Researcher: The target is an HTH (helix-turn-helix) binding protein from a Tsarbombavirus, and the sequence here may be only one domain of it. The binder is a nanobody, numbered sequentially along its chain rather than by an antibody scheme.

Target sequence: MFTMTNKKAAKSTATPKRMKKYRMDKGLTIYDLAKRLGVDHSSICNWENGQKYPRRGNLMALEDVLEASYRELFEDLTPEEIVEIDDRRYKRGQA
Starting nanobody: QVQLQESGGGLVQAGGSLRLSCTYSGQTSSIVRVGWFRQAPGKERETVATIGIRLGITQYADAVKGRFTISRDNAKDTVYLEMNSLKPEDTAVYYCASLIPIEYGRKEYNWGQGTQVTVSS

A model of the two together, with the target as the first chain:
Amino acid sequence: MFTMTNKKAAKSTATPKRMKKYRMDKGLTIYDLAKRLGVDHSSICNWENGQKYPRRGNLMALEDVLEASYRELFEDLTPEEIVEIDDRRYKRGQA
Amino acid sequence: QVQLQESGGGLVQAGGSLRLSCTYSGQTSSIVRVGWFRQAPGKERETVATIGIRLGITQYADAVKGRFTISRDNAKDTVYLEMNSLKPEDTAVYYCASLIPIEYGRKEYNWGQGTQVTVSS
Repeated sequence: MFTMTNKKAAKSTATPKRMKKYRMDKGLTIYDLAKRLGVDHSSICNWENGQKYPRRGNLMALEDVLEASYRELFEDLTPEEIVEIDDRRYKRGQA
Repeated sequence: QVQLQESGGGLVQAGGSLRLSCTYSGQTSSIVRVGWFRQAPGKERETVATIGIRLGITQYADAVKGRFTISRDNAKDTVYLEMNSLKPEDTAVYYCASLIPIEYGRKEYNWGQGTQVTVSS
């Protein structure tokens, strides 16, 4: 009997979700966003790295604060976007 | 579909107060914000105040800050606009709308039918 393993497509443990970009675009730290939502900062971290998905109430709050739909927030960032985000941190460090 | 019903409009003298109510129903699970908008004759519709359903974060137009208060009662699926110190310039049709983010800063609006507010001297 043939059994197909149902794995999610690529387990991208190093690939952040697009909510990270939207948070950074708003100028919010992980702690800022956690404070606004009334959650622990580890929740933000786990959502941004794809380890967990927020429950409905926190999802609605993310959509409000980040002004984006849940579908956009939980897309994987592209390699090009990851480089761009890292470059922002480098430029800020030199200013 | 989302349905919104406004109530509480009417005629009031300048300096007076009114409270508008907006009850929303239907497929409401995607609603992120609800707001009040107004349109005076010959003018474009403008935002008055909005409130986030989950967190209660408010936003106000400059013209109404300090005079109007938006609030919500999630148990009743209702949003209120308390209008104090009313001026003739506040005369307009007031609309309630639900706001749902869709893509890249765009929003989907669902509108009520509107309620007239008239402020006389």

How does the starting design sit on the target?

Modeller: All three of its binding loops take part. In CDR1, Val32 rests against the target's Glu63 and Asp64, and Arg33 forms a salt bridge with Asp64. In CDR2, Arg54 covers the target's Gly57 and Ala61, and Leu55 also meets Ala61. In CDR3, Pro101 sits on the target's Ala68, Glu103 lies against Glu72, and the backbones of Ile102 and Tyr104 hydrogen-bond to the target's Ser69 and Glu72. Most of this surface is helical, with Glu67, Ala68, Ser69 and Glu75 in loops. Every structure and every outcome we discuss comes from computation; no experiment has checked any of it.

Researcher: Begin with CDR2. In what direction, if any, would R54T move binding to the target?

Modeller: No clear direction; predicted binding stays about where it is, and the starting design remains the incumbent. Arg54 lies over the target's Gly57 and Ala61. Thr54 makes only light contact with those two and Met60. The likely reason is that the long, charged arginine gains little from such small, uncharged neighbours, so a shorter side chain costs little.

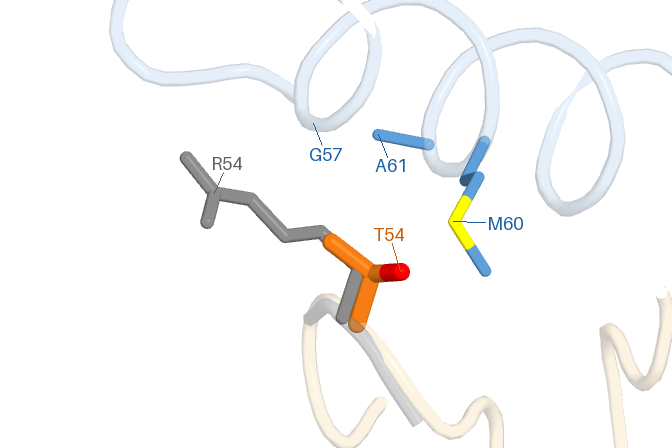
Close-up of R54T, with the old side chain in gray, the new one in orange and the target's Gly57, Met60 and Ala61 in blue. In every panel, a dashed line is a polar contact in that particular model; the text goes by what most predictions agree on, which may be fewer bonds.

Researcher: Keep R54T and add a CDR3 substitution, giving R54T + P101Y. Would that be an upgrade for binding?

Modeller: Yes, a predicted upgrade, and this design becomes the incumbent. Pro101 meets only the target's Ala68, whereas Tyr101 spreads over Glu63, Glu67, Ala68 and Ser69. Leu55 also picks up the target's Leu37. Since R54T alone is roughly neutral, the gain probably depends on P101Y, whose broad aromatic ring can cover more surface than proline.

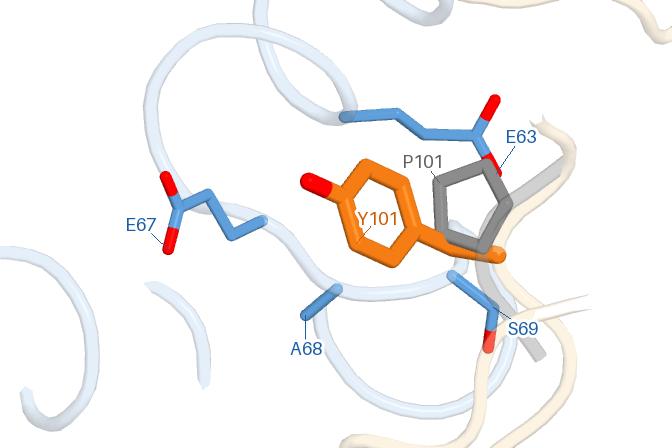
Close-up of P101Y beside the target's Glu63, Glu67, Ala68 and Ser69.

Researcher: Now two aliphatic swaps in CDR2, L55V + I57L. Would the complex be more or less stable?

Modeller: Less stable, by prediction, so the incumbent stays. Leu55 touches the target's Leu37 and Ala61; Val55 keeps Ala61 but loses Leu37. Ile57 has only a faint contact with the target's Val65, and Leu57 has no lasting one. Valine's shorter side chain may explain the lost reach at position 55, but the pair can't be split into separate effects.

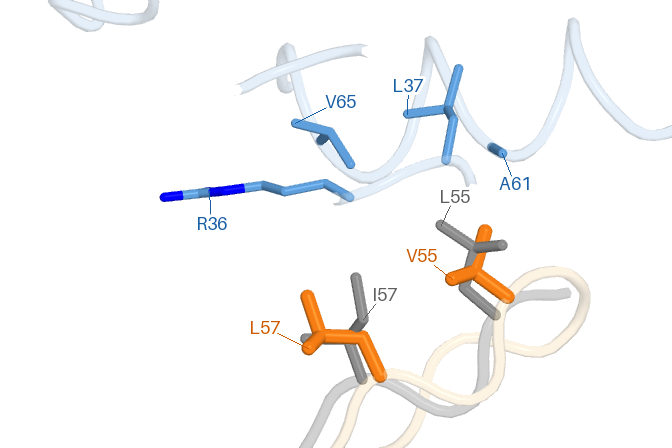
Close-up of L55V and I57L beside the target's Arg36, Leu37, Ala61 and Val65.

Researcher: Take the same leucine and the new tyrosine together: L55M + Y101R. In what direction does binding move?

Modeller: Downward, and by a large predicted margin; the incumbent is unchanged. Leu55 covers the target's Leu37 and Ala61, and Tyr101 covers Glu63, Glu67, Ala68 and Ser69. With both replaced, the model no longer settles on a placement worth trusting, so there are no new contacts to read. Arginine's positive charge might be expected to suit the two glutamates, yet that evidently doesn't rescue the pair. Which substitution does the harm is open.

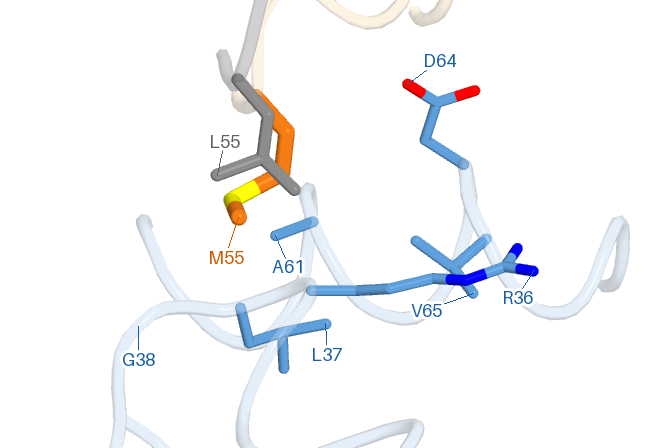
Close-up of L55M, laid onto the earlier design's pose, with the target's Arg36, Leu37, Gly38, Ala61, Asp64 and Val65.

Researcher: Then test position 101 by itself. Suppose someone swaps in Y101N. An upgrade?

Modeller: No, a steep predicted downgrade, and the incumbent holds. This one is a single substitution, so the loss belongs to it. Tyr101 spans the target's Glu63, Glu67, Ala68 and Ser69, while the asparagine design yields no dependable pose. Asparagine is smaller and has no aromatic ring, which probably leaves much of that patch uncovered.

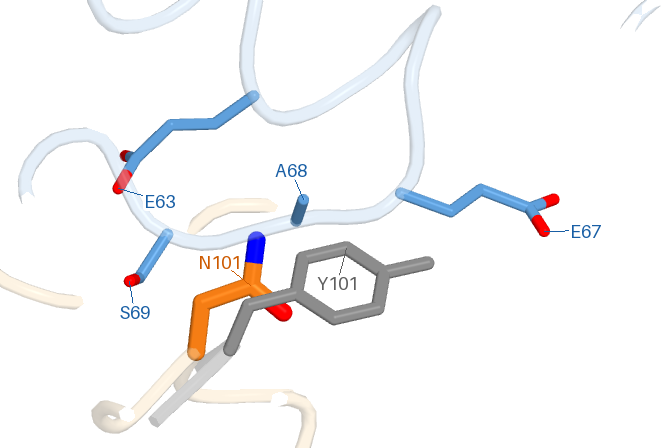
Close-up of Y101N, laid onto the earlier design's pose, with the target's Glu63, Glu67, Ala68 and Ser69.

Researcher: Phenylalanine would keep the ring. With an aspartate in CDR2 as well, the design is T54D + Y101F. More or less stable?

Modeller: Much less stable, the model predicts, so nothing carries forward. Thr54 only grazes the target's Gly57, Met60 and Ala61, and Tyr101 has its four-residue patch. The new design has no reliable pose. Phe101 loses tyrosine's hydroxyl and Asp54 brings a negative charge, but the pair doesn't show which of those matters.

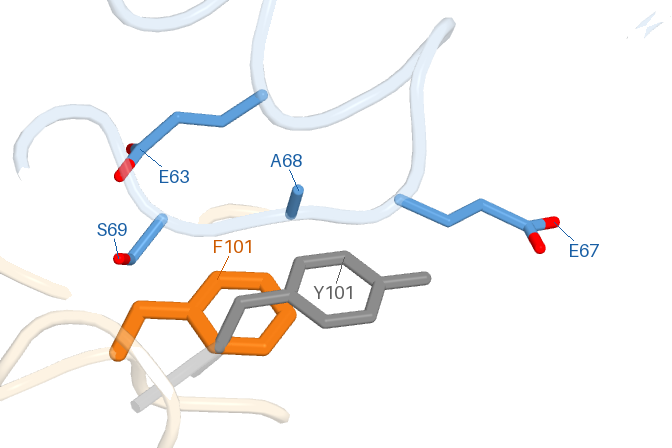
Close-up of Y101F, laid onto the earlier design's pose, with the target's Glu63, Glu67, Ala68 and Ser69.

Researcher: Back to the CDR2 pair at 55 and 57, this time as L55N + I57M. Which way does binding go?

Modeller: Sharply downward in the prediction; the incumbent remains. Leu55 sits on the target's Leu37 and Ala61, and Ile57 skims Val65. No credible placement emerges for the replacements. Polar Asn55 is probably a poor match for nonpolar Leu37 and Ala61, though I57M could share the blame.

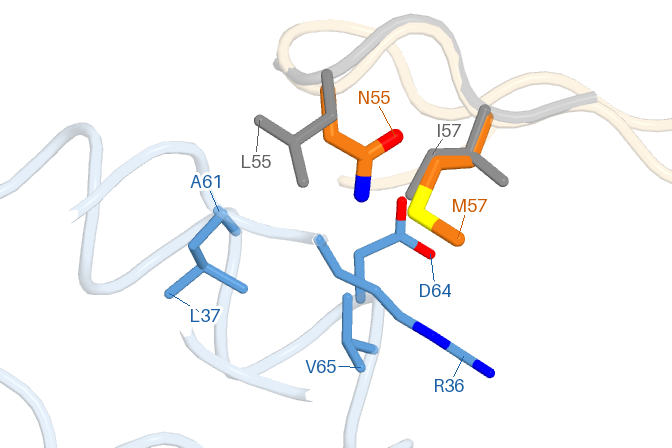
Close-up of L55N and I57M, laid onto the earlier design's pose, with the target's Arg36, Leu37, Ala61, Asp64 and Val65.

Researcher: In CDR3, next to Tyr101, try I102L. Would that be an upgrade?

Modeller: Yes, the predictions call it an upgrade, and I102L joins the incumbent. The contacts don't explain why. Ile102 has a backbone hydrogen bond to the target's Ser69; Leu102 only lightly meets Ser69 and Glu72. Leu55 also loses the target's Leu37, and the binder's Glu103 now sits near the target's Glu75, two negative charges side by side. On paper that looks weaker, so the reason for the gain stays unknown.

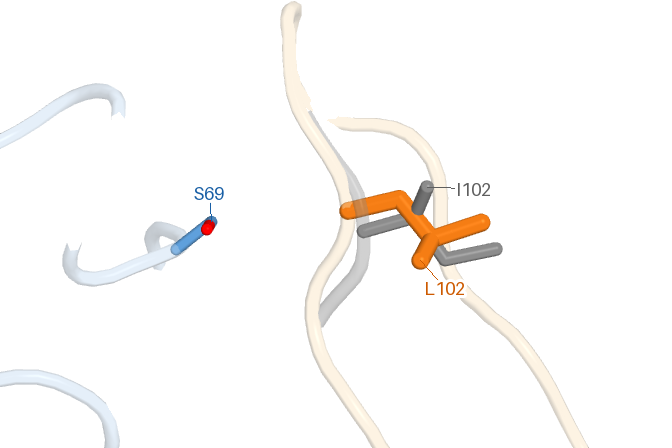
Close-up of I102L beside the target's Ser69.

Researcher: On this new incumbent, take T54D alone. Is the complex more or less stable?

Modeller: Far less stable, as modelled, and the incumbent stands. Thr54 rests on the target's Ala61, and the aspartate design gives no pose to rely on. This binding face carries several acidic residues, so an added negative charge may be unwelcome; positively charged Arg54 shows no such penalty against threonine. T54D is thus damaging by itself, which leaves the earlier Y101F without a clean verdict.

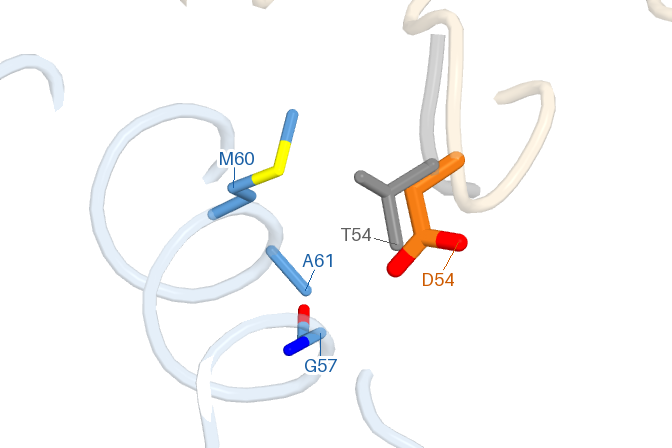
Close-up of T54D beside the target's Gly57, Met60 and Ala61.

Researcher: Glu103 is sitting close to the target's Glu75. Consider E103Y + Y104G. In what direction does binding move?

Modeller: Upward, by prediction, and this becomes the incumbent. In place of the uneasy pairing of acids, Tyr103 lies across the target's Arg71, Glu72 and Glu75 and hydrogen-bonds to Glu75. Gly104 keeps the backbone hydrogen bond to Glu72 that Tyr104 has, and Gly105 adds another. Leu55 is back on the target's Leu37. Removing a negative charge from an acidic spot is a plausible reason, but the two substitutions share the credit for now.

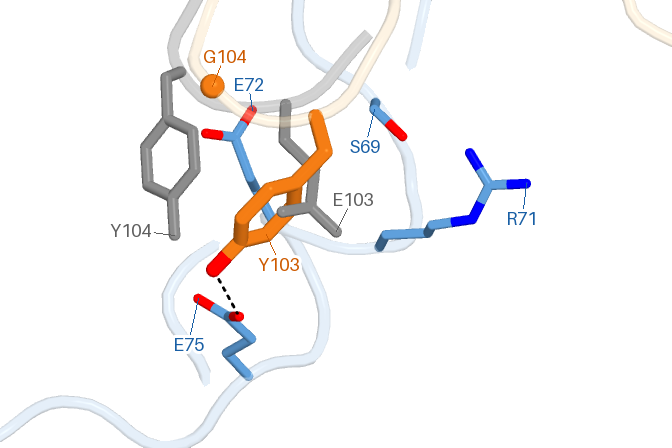
Close-up of E103Y and Y104G beside the target's Ser69, Arg71, Glu72 and Glu75.

Researcher: With that CDR3 in place, does asparagine fare differently at two positions? The design is T54N + Y101N. An upgrade or not?

Modeller: Not an upgrade; a severe downgrade is predicted, and the incumbent stays. Asn54 does settle against the target's Met60. Asn101 hydrogen-bonds to the backbone of Glu63 and still meets Glu67 and Ala68, but loses Ser69. Elsewhere, Ser29 and Gly105 lose their backbone hydrogen bonds to the target's Arg56 and Glu72, and Tyr103 leaves Arg71. One new polar bond probably can't make up for the lost tyrosine, in line with Y101N alone; T54N's share is unclear.

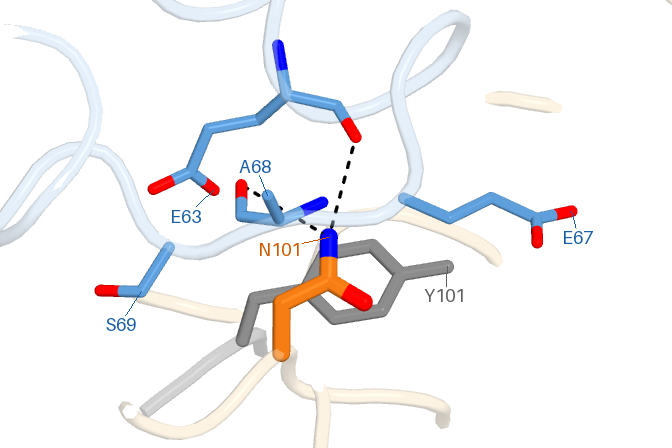
Close-up of Y101N beside the target's Glu63, Glu67, Ala68 and Ser69.

Researcher: Val32 faces two acids, Glu63 and Asp64. Would V32K make the complex more or less stable?

Modeller: Much less stable, according to the model, so valine stays in the incumbent. Lys32 does gain a salt bridge with the target's Glu63. Thr54 and Gln59 also find new partners in Met60 and Glu67, and Gly105 gains a backbone hydrogen bond to the target's Tyr22. Against that, Val32's contact with Asp64 goes, Arg33 no longer rests against Asp64, Leu55 loses Leu37, and Ser29 loses its backbone bond to Arg56. The likely lesson is that one attractive charge pair doesn't repay disturbed neighbours.

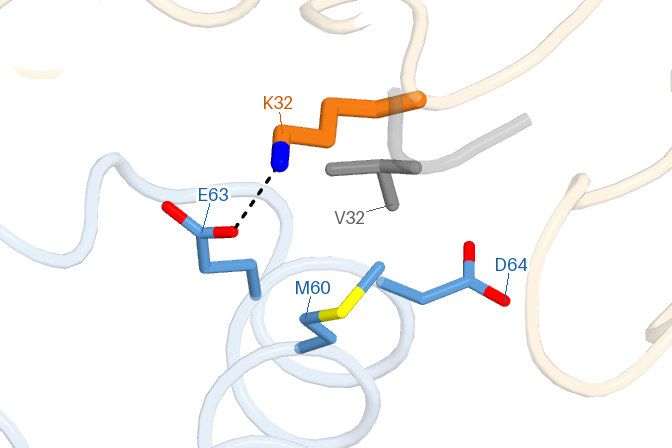
Close-up of V32K beside the target's Met60, Glu63 and Asp64.

Researcher: Put glutamate back at 103 while keeping Gly104: Y103E. Which way does binding move?

Modeller: Downward, the prediction says, though not drastically; the incumbent keeps Tyr103. Glu103 still lies against the target's Arg71 and Glu72 but loses the hydrogen bond to Glu75 and sits near it with the same negative charge. Repulsion between the two acids is the probable cause. This also indicates that Tyr103 contributes to the incumbent's standing in its own right.

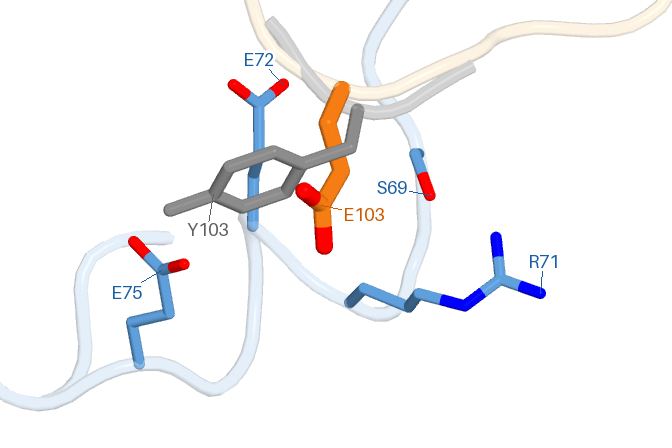
Close-up of Y103E beside the target's Ser69, Arg71, Glu72 and Glu75.

Researcher: Suppose someone swaps in G52V + Y101T, touching CDR2 and CDR3. An upgrade for binding?

Modeller: No, a heavy downgrade in the predictions, and the incumbent is untouched. Gly52 has just a slight contact with the target's Asp64, while Tyr101 covers its usual four residues. The altered design gives no pose firm enough to interpret. Threonine's smaller, non-aromatic side chain likely covers less of the patch, but G52V can't be cleared.

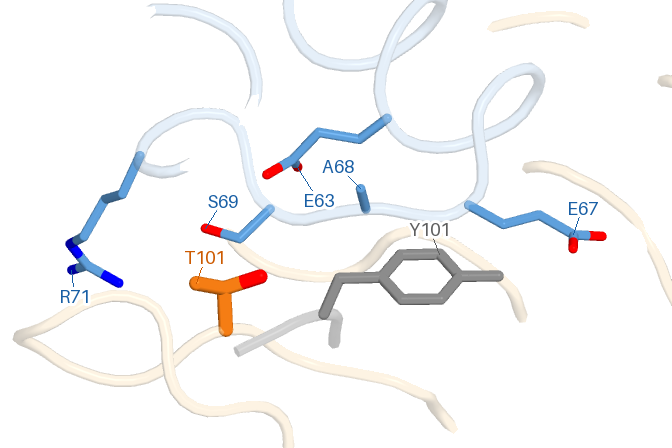
Close-up of Y101T, laid onto the earlier design's pose, with the target's Glu63, Glu67, Ala68, Ser69 and Arg71.

Researcher: What if both CDR3 tyrosines go, as Y101P + Y103S? More or less stable?

Modeller: Far less stable, by prediction; both tyrosines stay in the incumbent. Pro101 falls back to the target's Ala68 alone, and Ser103 merely brushes Glu72, without Arg71 or Glu75. Arg33 also stops resting against Asp64, and Gly105 loses its backbone bond to Glu72. Two small side chains probably leave too much surface uncovered, with the cost shared between them in unknown proportion.

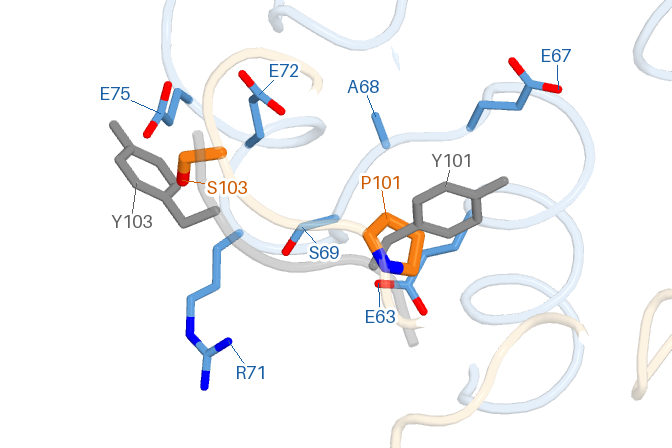
Close-up of Y101P and Y103S beside the target's Glu63, Glu67, Ala68, Ser69, Arg71, Glu72 and Glu75.

Researcher: Histidine is aromatic but smaller than tyrosine. With a CDR1 change, the design is S29D + Y101H. In what direction does it move binding?

Modeller: Downward in the model, plainly but not precipitously, so the incumbent stands. His101 keeps the target's Glu67 and Ala68 but gives up Glu63 and Ser69. Asp29 retains the backbone hydrogen bond to Arg56 that Ser29 makes. The smaller ring's reduced coverage is a reasonable explanation, though S29D may contribute.

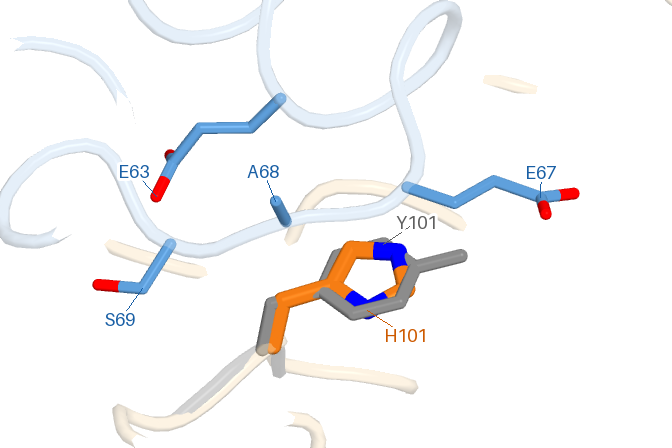
Close-up of Y101H beside the target's Glu63, Glu67, Ala68 and Ser69.

Researcher: Tyrosine could also be placed elsewhere: S29Y + L55Y. Would that be an upgrade?

Modeller: No, a large downgrade is predicted, and the incumbent keeps Ser29 and Leu55. The contacts give no hint of it. Tyr29 retains the backbone bond to the target's Arg56 and adds side-chain contact there. Tyr55 still meets Leu37 and Ala61 and gains a hydrogen bond to Leu37's backbone. More contacts, then, don't guarantee a better predicted binder, and the pair hides which tyrosine is at fault.

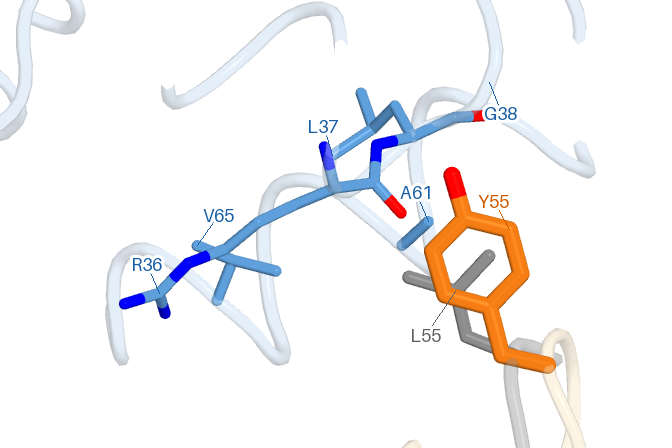
Close-up of L55Y beside the target's Arg36, Leu37, Gly38, Ala61 and Val65.

Researcher: Next, a greasy pair in CDR1 and CDR3, S30F + Y101L. Is the complex more or less stable?

Modeller: Much less stable, as computed, and the incumbent doesn't change. Ser30 hardly meets the target's Met60, while Tyr101 has its broad patch. The model finds no convincing arrangement for the new pair. Leucine lacks both the ring and the polar group of tyrosine, a probable handicap beside glutamates and a serine, but S30F may matter too.

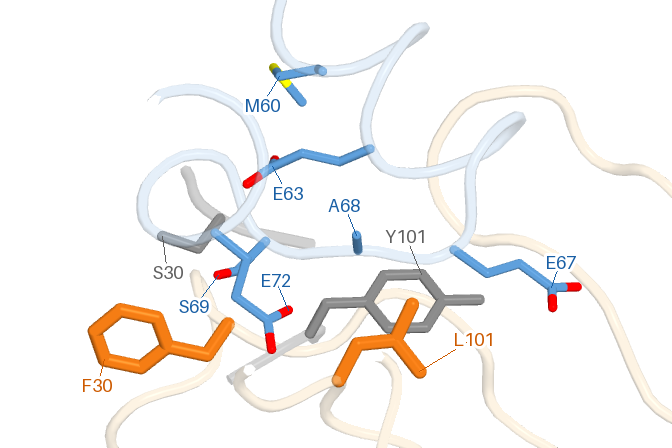
Close-up of S30F and Y101L beside the target's Met60, Glu63, Glu67, Ala68, Ser69 and Glu72.

Researcher: And a longer polar side chain at 101, with nothing else altered: Y101Q?

Modeller: Strongly downward in predicted binding, so the incumbent keeps its tyrosine. Tyr101 lies over the target's Glu63, Glu67, Ala68 and Ser69; the glutamine design has no pose that can be trusted. As with Y101N, the substitution stands alone and so does the blame. Glutamine is polar but not aromatic, which suggests that polarity without the ring is not enough.

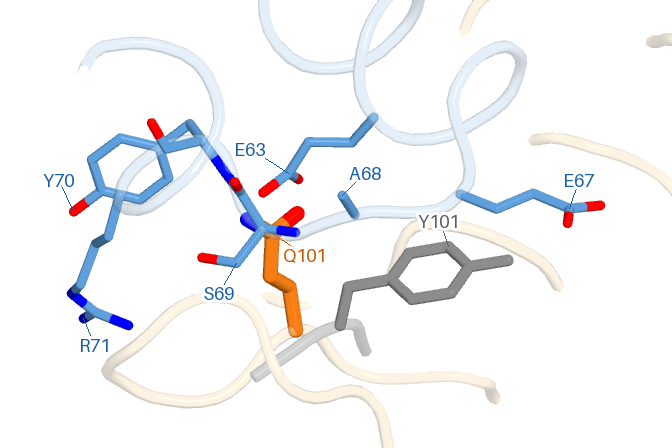
Close-up of Y101Q, laid onto the earlier design's pose, with the target's Glu63, Glu67, Ala68, Ser69, Tyr70 and Arg71.

Researcher: Which design stands as the best overall, and how does it differ from the start?

Modeller: The incumbent with R54T + P101Y + I102L + E103Y + Y104G. It is predicted to bind far better than the starting design, and its modelled interface is confident.

Best design: QVQLQESGGGLVQAGGSLRLSCTYSGQTSSIVRVGWFRQAPGKERETVATIGITLGITQYADAVKGRFTISRDNAKDTVYLEMNSLKPEDTAVYYCASLIYLYGGRKEYNWGQGTQVTVSS

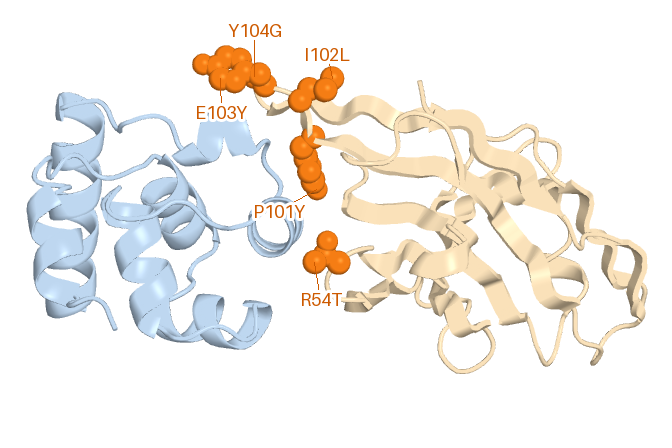
The whole complex, with the target in pale blue, the binder in pale orange and the side chains that differ from the start as orange spheres.

Researcher: What does this target want from a binder?

Modeller: The predictions favor a broad, mostly uncharged contact surface over an acid-rich face, with tyrosines in CDR3 doing much of the work. Position 101 wants tyrosine, set across the target's Glu63, Glu67, Ala68 and Ser69. Asparagine and glutamine each fail there alone; arginine, threonine, proline, histidine, leucine and phenylalanine appear only in losing pairs, so their own costs are less certain.

Position 103 also favors tyrosine, which reaches Arg71, Glu72 and Glu75. Glutamate is worse there, probably because it repeats the target's charge. At 102, leucine is preferred to isoleucine for reasons the contacts don't reveal. Glycine at 104 is compatible with the backbone bonds to Glu72, but its separate effect is untested.

In CDR2, position 55 appears to want leucine against the target's Leu37 and Ala61, though every alternative comes paired with another substitution. Position 54 accepts threonine or arginine about equally, while aspartate should be avoided. In CDR1, valine at 32 is favored over lysine, despite the acids nearby. Arg33, with its salt bridge to Asp64, is worth keeping, though no design tests a replacement. Ser29 contributes a backbone bond to Arg56, and changes at 29, 30, 52 and 57 remain unresolved because each comes with a partner.

The broader advice is to avoid adding negative charge to this face, to be wary of trading tyrosine's coverage for a single polar or charged bond, and not to judge a substitution by counting contacts alone.